Q: The target is a tetratricopeptide repeat protein from Cyanophyceae: MSQQLPSITLQTSTAQMALSLLESGNYHQALQVFQQVADRDRTLDDSVNQAVCLLHLDQPEAALEICNQTLELSAAHPQAWLFKGVALYRLGQYDEAYACYAQAAAIADQQTPHPTQRPWARCWQALKTVTKRFSA

The starting minibinder is: SAAEKLMREAVEELLEPAKRKLKKGEIDSEKASEILSKLLEAAAAFLSNGGSEEEIEKLAKFLAKQ

This is the structural model for those sequences.
């Protein structure tokens, strides 16, 4: 035995199968597999990935419920805040969505205090370009 | 990634109505800037939490084309 295969063992979890389907664009199949993950085995990332599925399937109410449950377990999960905001926006609750986006950004900012070489600078410059077109 | 694709769709959903409303004079540039600032906050949160440098560059290029 000359090789070690720790990431492709027969112990691949149901959640890993669901994630693979999600990343392949098989959102309905991914959701069905995510629903099979037992609560005791479910991570916060599994719940966030299920919410991503639901948003791709245009089910923002169900995504919002899962994001809220995730945030009850960890209020410091920036992607749960982000996708809660996406769900709320699609439900027409714009002020609440913006508050969620701000919370996600605040948590991420606390984790990365040095903005000078941040990937955000490129996104901010791109957004300023788009905003400039609105003003002209 | 599926999360990146969803974020791009969310950006497009925010930008298209705002562009339309600004052209029609239904919102002013201050309101449009507020909407885009909230979008930047959301994109920054996504990129900080798991985006690779490649995904960040793709998103920045996407935003620049809007």

A: All structures and binding effects discussed here are computed, not measured.

Q: Binder Ser29 touches target Ser135, and binder Phe46 rests on target Leu82. Is binding lost with p.Ser29Pro and p.Phe46Asn?

A: Yes, predicted binding declines, with no reliable pose. Losing the aromatic ring may matter, but neither change is isolated. The starting design remains the template, which only a better variant replaces.

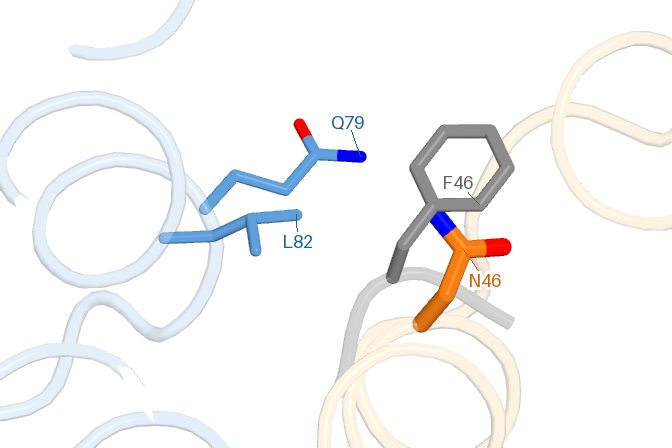
p.Phe46Asn overlaid on the template's pose near target Gln79 and Leu82, with the old side chain gray, the new orange and target residues blue. Throughout, dashed lines are the polar contacts of just the one model drawn; the text counts only contacts that most of the models share.

Q: Binder Lys5 lies against target His56, while binder Ile35 grazes target Tyr98. Does the variant with p.Lys5Tyr and p.Ile35Val hold on as well?

A: No, it is predicted to hold less well. Its placement is uncertain, so contacts cannot explain why.

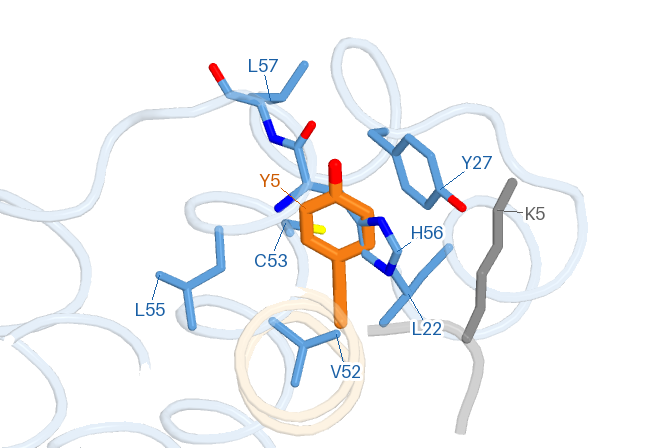
p.Lys5Tyr overlaid on the template's pose near target Tyr27 and His56.

Q: Binder Leu6 nestles among target Val52, Leu55, His56 and Phe83; binder Ser33 brushes target Thr131. Would p.Leu6Ile with p.Ser33Ala be expected to raise or lower binding?

A: Lower it, most likely. No clear pose emerges. Isoleucine's branching may suit that patch poorly, though either change could be responsible.

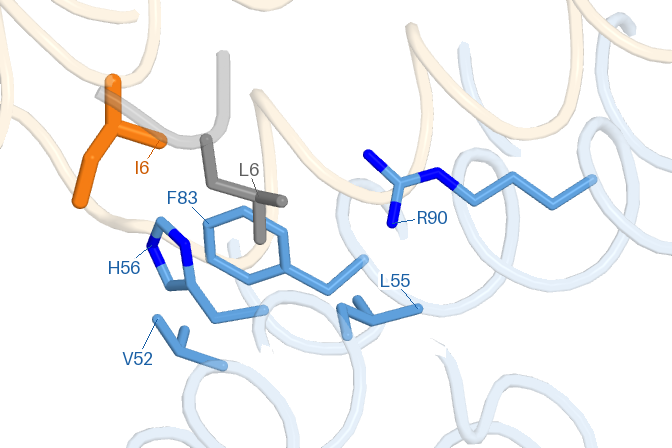
p.Leu6Ile overlaid on the template's pose near target Val52, Leu55, His56 and Phe83.

Q: Binder Leu36 contacts target Leu127, Thr131 and Phe134, and binder Glu57 forms a salt bridge with target Arg122. Would p.Leu36Met with p.Glu57Met strengthen binding?

A: No, modelled binding weakens, and the pose is unresolved. Methionine cannot keep the salt bridge, which may contribute.

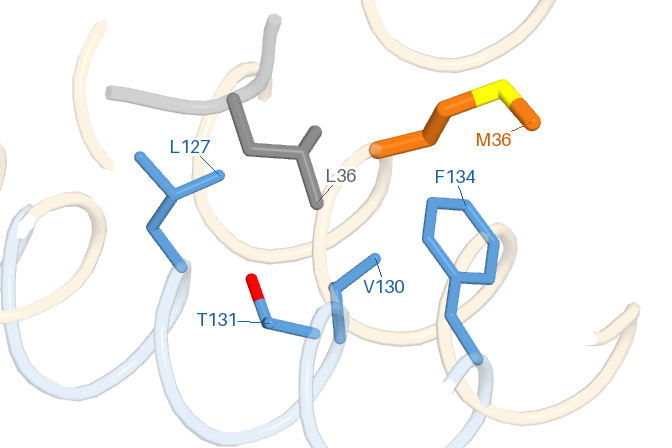
p.Leu36Met overlaid on the template's pose near target Leu127, Thr131 and Phe134.

Q: Is p.Leu36Tyr, at that same second-helix position, bad news for binding?

A: Yes, the prediction is worse, with no dependable placement. A polar-tipped ring may fit this largely hydrophobic surface poorly.

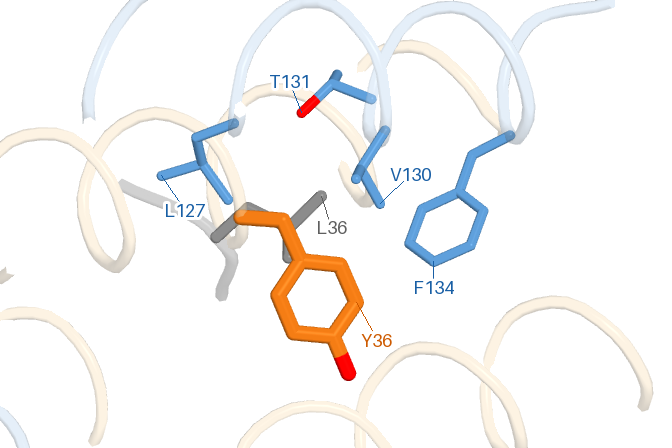
p.Leu36Tyr overlaid on the template's pose near target Leu127 and Phe134.

Q: Is p.Leu36Trp likely to make the binder stickier there?

A: No, it is predicted to be less sticky, again without a clear pose. All three replacements are longer or bulkier than leucine, suggesting limited room.

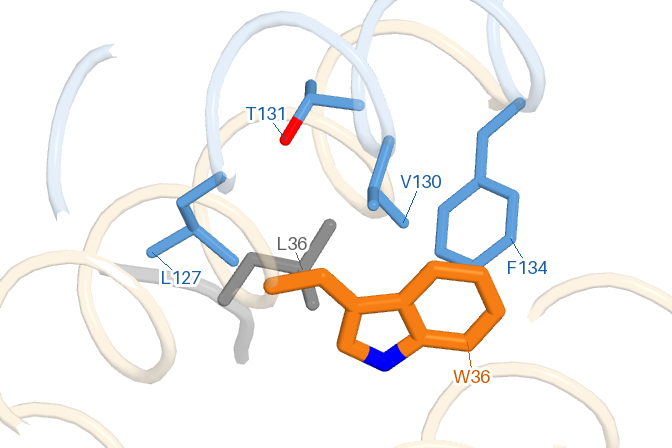
p.Leu36Trp overlaid on the template's pose near target Val130 and Phe134.

Q: Back at binder Lys5, beside target His56, is binding lost with p.Lys5Arg?

A: Yes, computed binding declines, and the placement is uncertain. The charge is retained, so arginine, like tyrosine, may be too broad here.

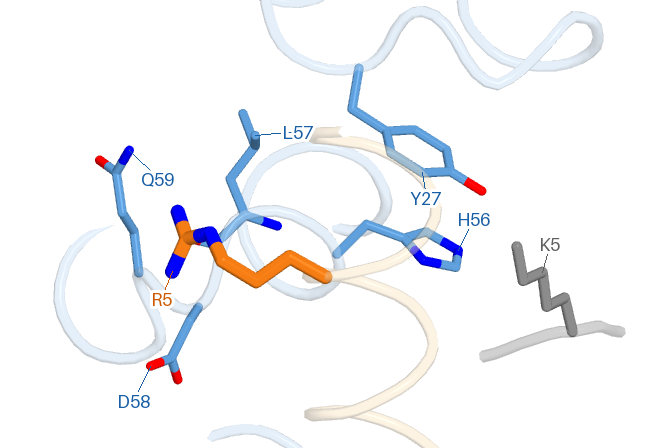
p.Lys5Arg overlaid on the template's pose near target His56 and Asp58.

Q: Met7, in the binder's first helix, leans on target Leu82. Does the p.Met7Leu variant hold on as well?

A: Yes, and even better in the prediction. Leu7 meets both target Leu82 and Phe83, suggesting that its branched tip suits this hydrophobic pair. Binder Ala42 trades target Tyr101 for Ala104, and binder Ala45 gains target Ala108. This becomes the template.

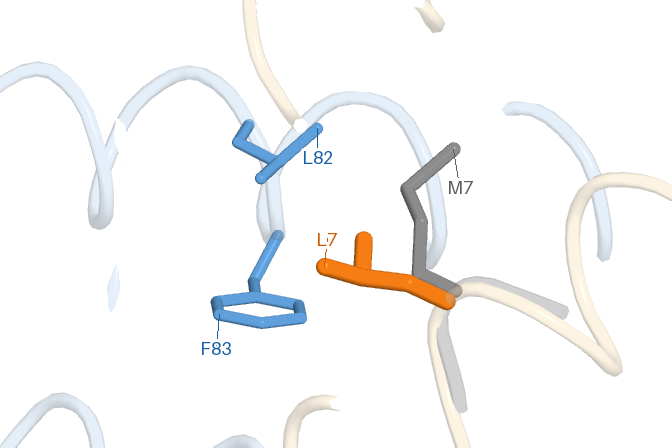
p.Met7Leu beside target Leu82 and Phe83.

Q: Binder Glu9 makes a salt bridge with target Arg90, and binder Leu63 touches target Ala126. Would p.Glu9Asn with p.Leu63Val raise or lower binding?

A: Lower it sharply, by the prediction, leaving no trustworthy pose. Removing the charge and shortening the hydrophobic side chain could both contribute.

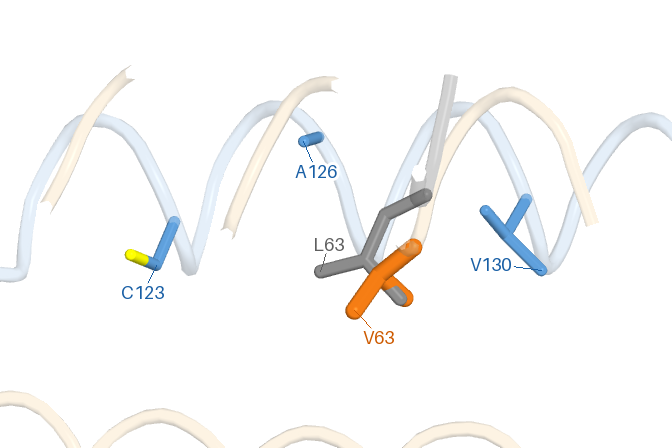
p.Leu63Val near target Cys123, Ala126 and Val130.

Q: Lys38, in the binder's second helix, now sits against target Ala102. Would p.Lys38Asn strengthen binding?

A: Yes, predicted binding gets much stronger. Asn38 contacts target Tyr101, Ala102 and Ala105, and binder Leu40 gains target Trp120. A short, neutral side chain may let the helix settle closer. Although binder Ala10 leaves target Val86 and binder Glu13 loses its salt bridge to target Arg90, the change joins the template.

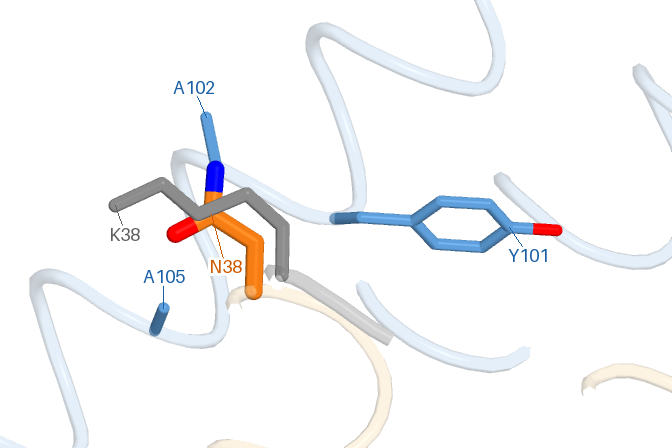
p.Lys38Asn beside target Tyr101, Ala102 and Ala105.

Q: Binder Gly51 lies in a loop without lasting target contact. Is p.Gly51Ala bad news?

A: Yes, predicted binding is far worse, with no settled pose. The loop may need a backbone shape that glycine adopts more easily.

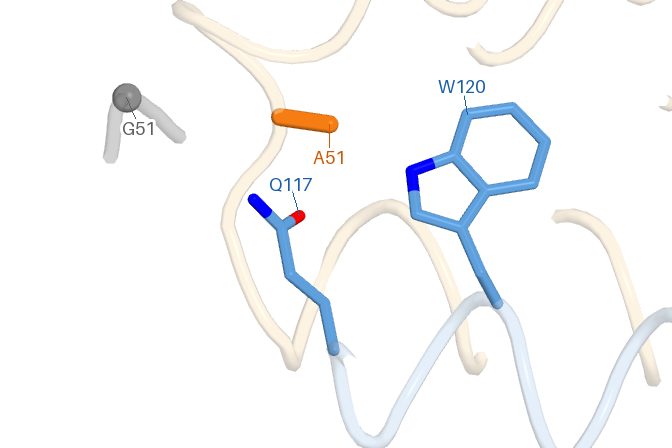
p.Gly51Ala overlaid on the template's pose near target Gln117 and Trp120.

Q: Binder Leu6 occupies the patch around target Leu55 and Phe83. Binder Glu41 touches target Ala105 and Trp124, near the similarly charged Asp109. Are p.Leu6Gln and p.Glu41Arg likely to make the binder stickier?

A: No, far less sticky in the model. Arg41 forms a salt bridge with target Asp109, but Gln6 has no stable contact, the pose shifts, and binder Ala2 loses its backbone hydrogen bonds to target Glu23 and His56. Losing the hydrophobic anchor plausibly outweighs the new bridge, though neither change is tested alone.

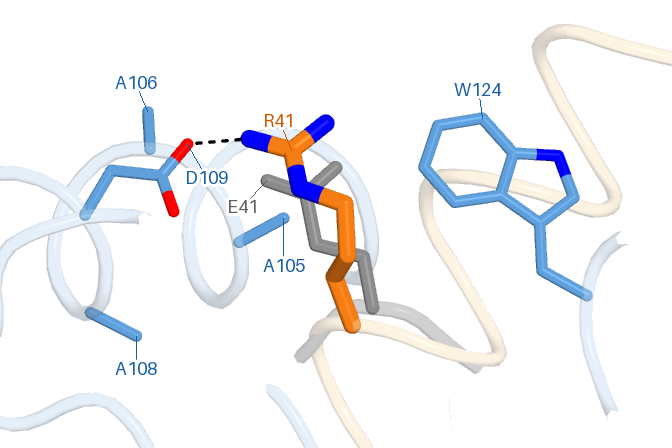
p.Glu41Arg near target Ala105, Asp109 and Trp124.

Q: In the binder's first helix, Leu14 meets target Tyr89 and Tyr98, while Pro17 skims that same Tyr89. Is binding lost with p.Leu14Ile and p.Pro17Arg?

A: No, predicted binding improves. Ile14 contacts target Tyr89 and Tyr101, while Arg17 lies against target Tyr89 and Tyr94 and hydrogen-bonds to Tyr98. Fuller coverage of these tyrosines may help, as may removing proline from a helix. The credit cannot be divided, and both changes enter the template.

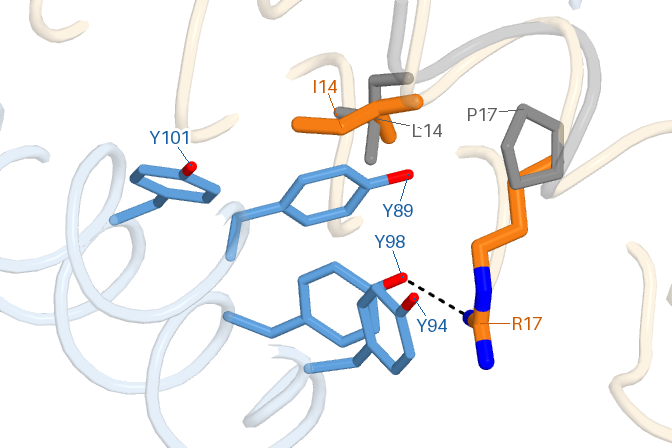
p.Leu14Ile and p.Pro17Arg among target Tyr89, Tyr94, Tyr98 and Tyr101.

Q: Binder Leu6 still touches target Val52, Leu55, His56 and Phe83. With p.Leu6Ile alone, does the variant hold on as well?

A: No, its modelled hold is weaker. Ile6 loses target Val52, and binder Leu47 loses target Gln79, Leu82 and Phe83. Together with the glutamine variant, this suggests that both leucine's shape and its hydrophobicity matter.

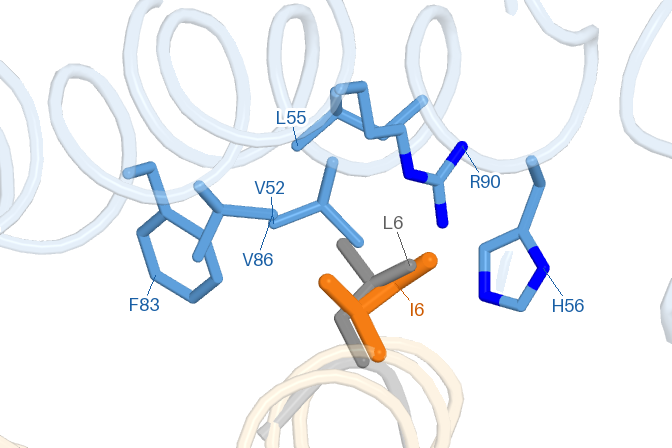
p.Leu6Ile among target Val52, Leu55, His56 and Phe83.

Q: Binder Ser52 is a loop residue with no persistent target contact. Would p.Ser52Met be expected to raise or lower binding?

A: Lower it, most likely. Met52 finds no steady partner either. The pose shifts, separating binder Lys5 from target His56 and binder Leu15 from target Val130 and Phe134, despite gains elsewhere. The effect seems indirect.

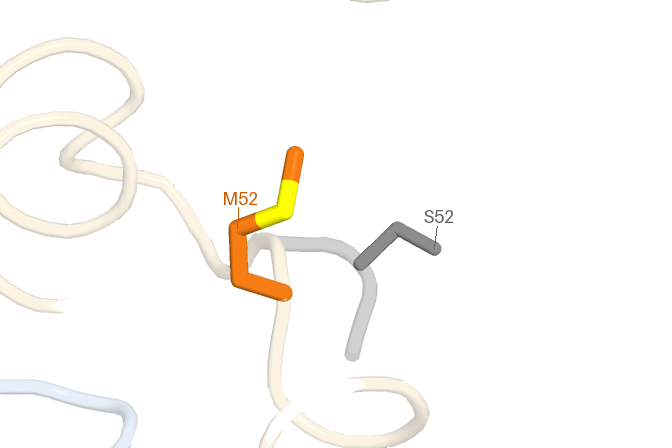
p.Ser52Met, with the template overlaid on the new pose and no target residue close enough to draw.

Q: Binder Ala10 just reaches target Val86, and binder Asn49, in the loop, brushes target Pro119. Would p.Ala10Thr with p.Asn49Asp strengthen binding?

A: No, it is predicted to weaken. Thr10 only grazes target Val86 and Tyr101, Asp49 has no regular partner, and binder Arg17 loses its hydrogen bond to target Tyr98. Either change might cause that loosening.

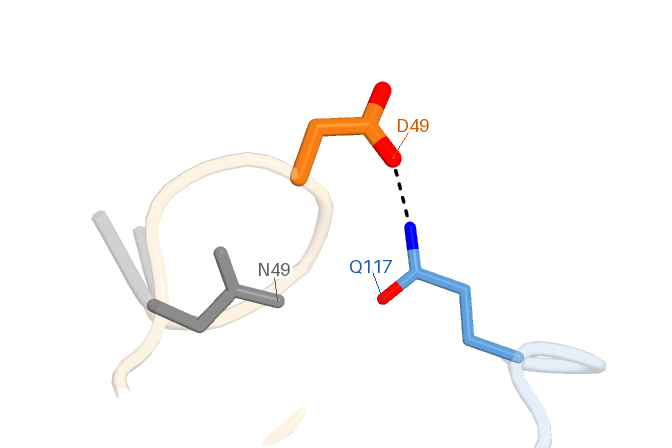
p.Asn49Asp near target Gln117, with the template overlaid on the new pose.

Q: Is p.Asn49Asp alone, at that lightly touching position, bad news?

A: Yes, computed binding falls steeply. Asp49 skims target Gln79, while binder Leu40 and Ala43 lose target Trp120. Both variants suggest that negative charge suits this loop position poorly, with Thr10 perhaps softening the damage.

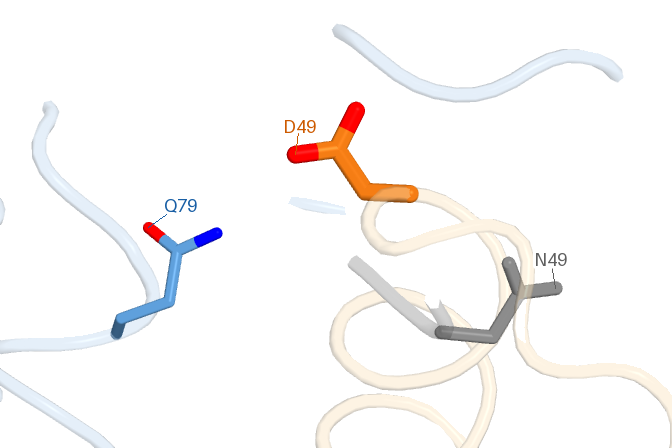
p.Asn49Asp near target Gln79, with the template overlaid on the new pose.

Q: Glu4, in the binder's first helix, makes glancing contact with target Trp120. Is p.Glu4Lys likely to make the binder stickier?

A: No, it is expected to be less sticky. Lys4 keeps no consistent contact, and binder Ala3 trades target Phe83 for Val52. The contacts offer no clear explanation.

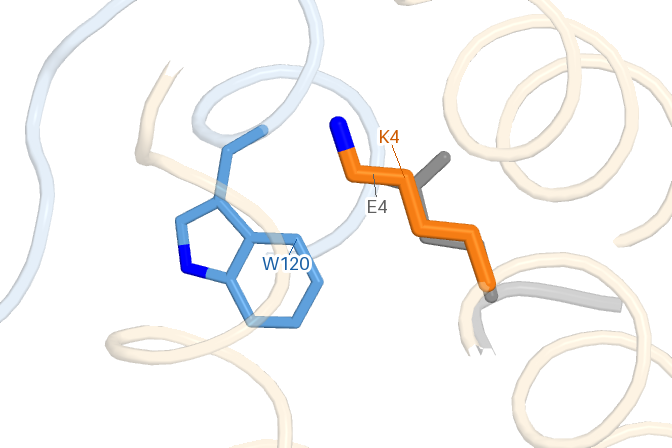
p.Glu4Lys near target Trp120.

Q: Which design comes out best overall?

A: The template carrying p.Met7Leu, p.Leu14Ile, p.Pro17Arg and p.Lys38Asn, which has a confidently modelled interface and far better predicted binding than the start: SAAEKLLREAVEEILERAKRKLKKGEIDSEKASEILSNLLEAAAAFLSNGGSEEEIEKLAKFLAKQ

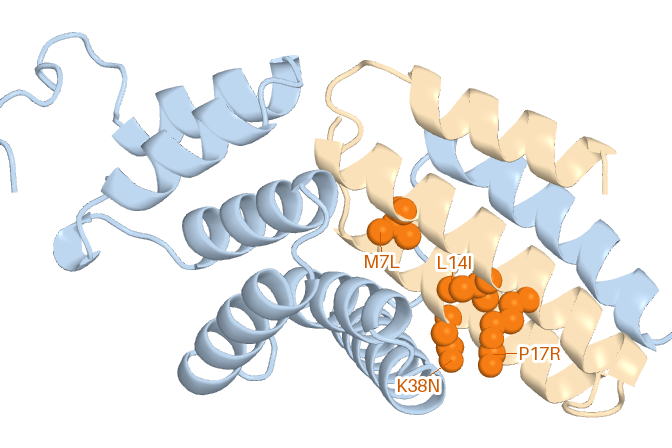
The final complex, with the target pale blue, the binder pale orange and side chains that differ from the start as orange spheres.

Q: What does this target want from a binder?

A: The predictions favor closely fitting leucines: binder Leu6 against target Val52, Leu55, His56 and Phe83, binder Leu7 on target Phe83, and binder Leu36 against target Leu127 and Phe134. They favor a short, neutral Asn38 facing target Tyr101, Ala102 and Ala105, and the pairing of Ile14 with Arg17 at the target's tyrosines. The best model also keeps binder Leu40 on target Trp120, binder Phe46 on target Pro78, and the salt bridge from binder Glu57 to target Arg122.

Within the binder, they disfavor bulkier residues at positions 5 and 36, isoleucine and probably polar residues at 6, and lysine at 4. They also favor leaving Asn49, Gly51 and Ser52 alone, even though these loop residues hardly touch the target.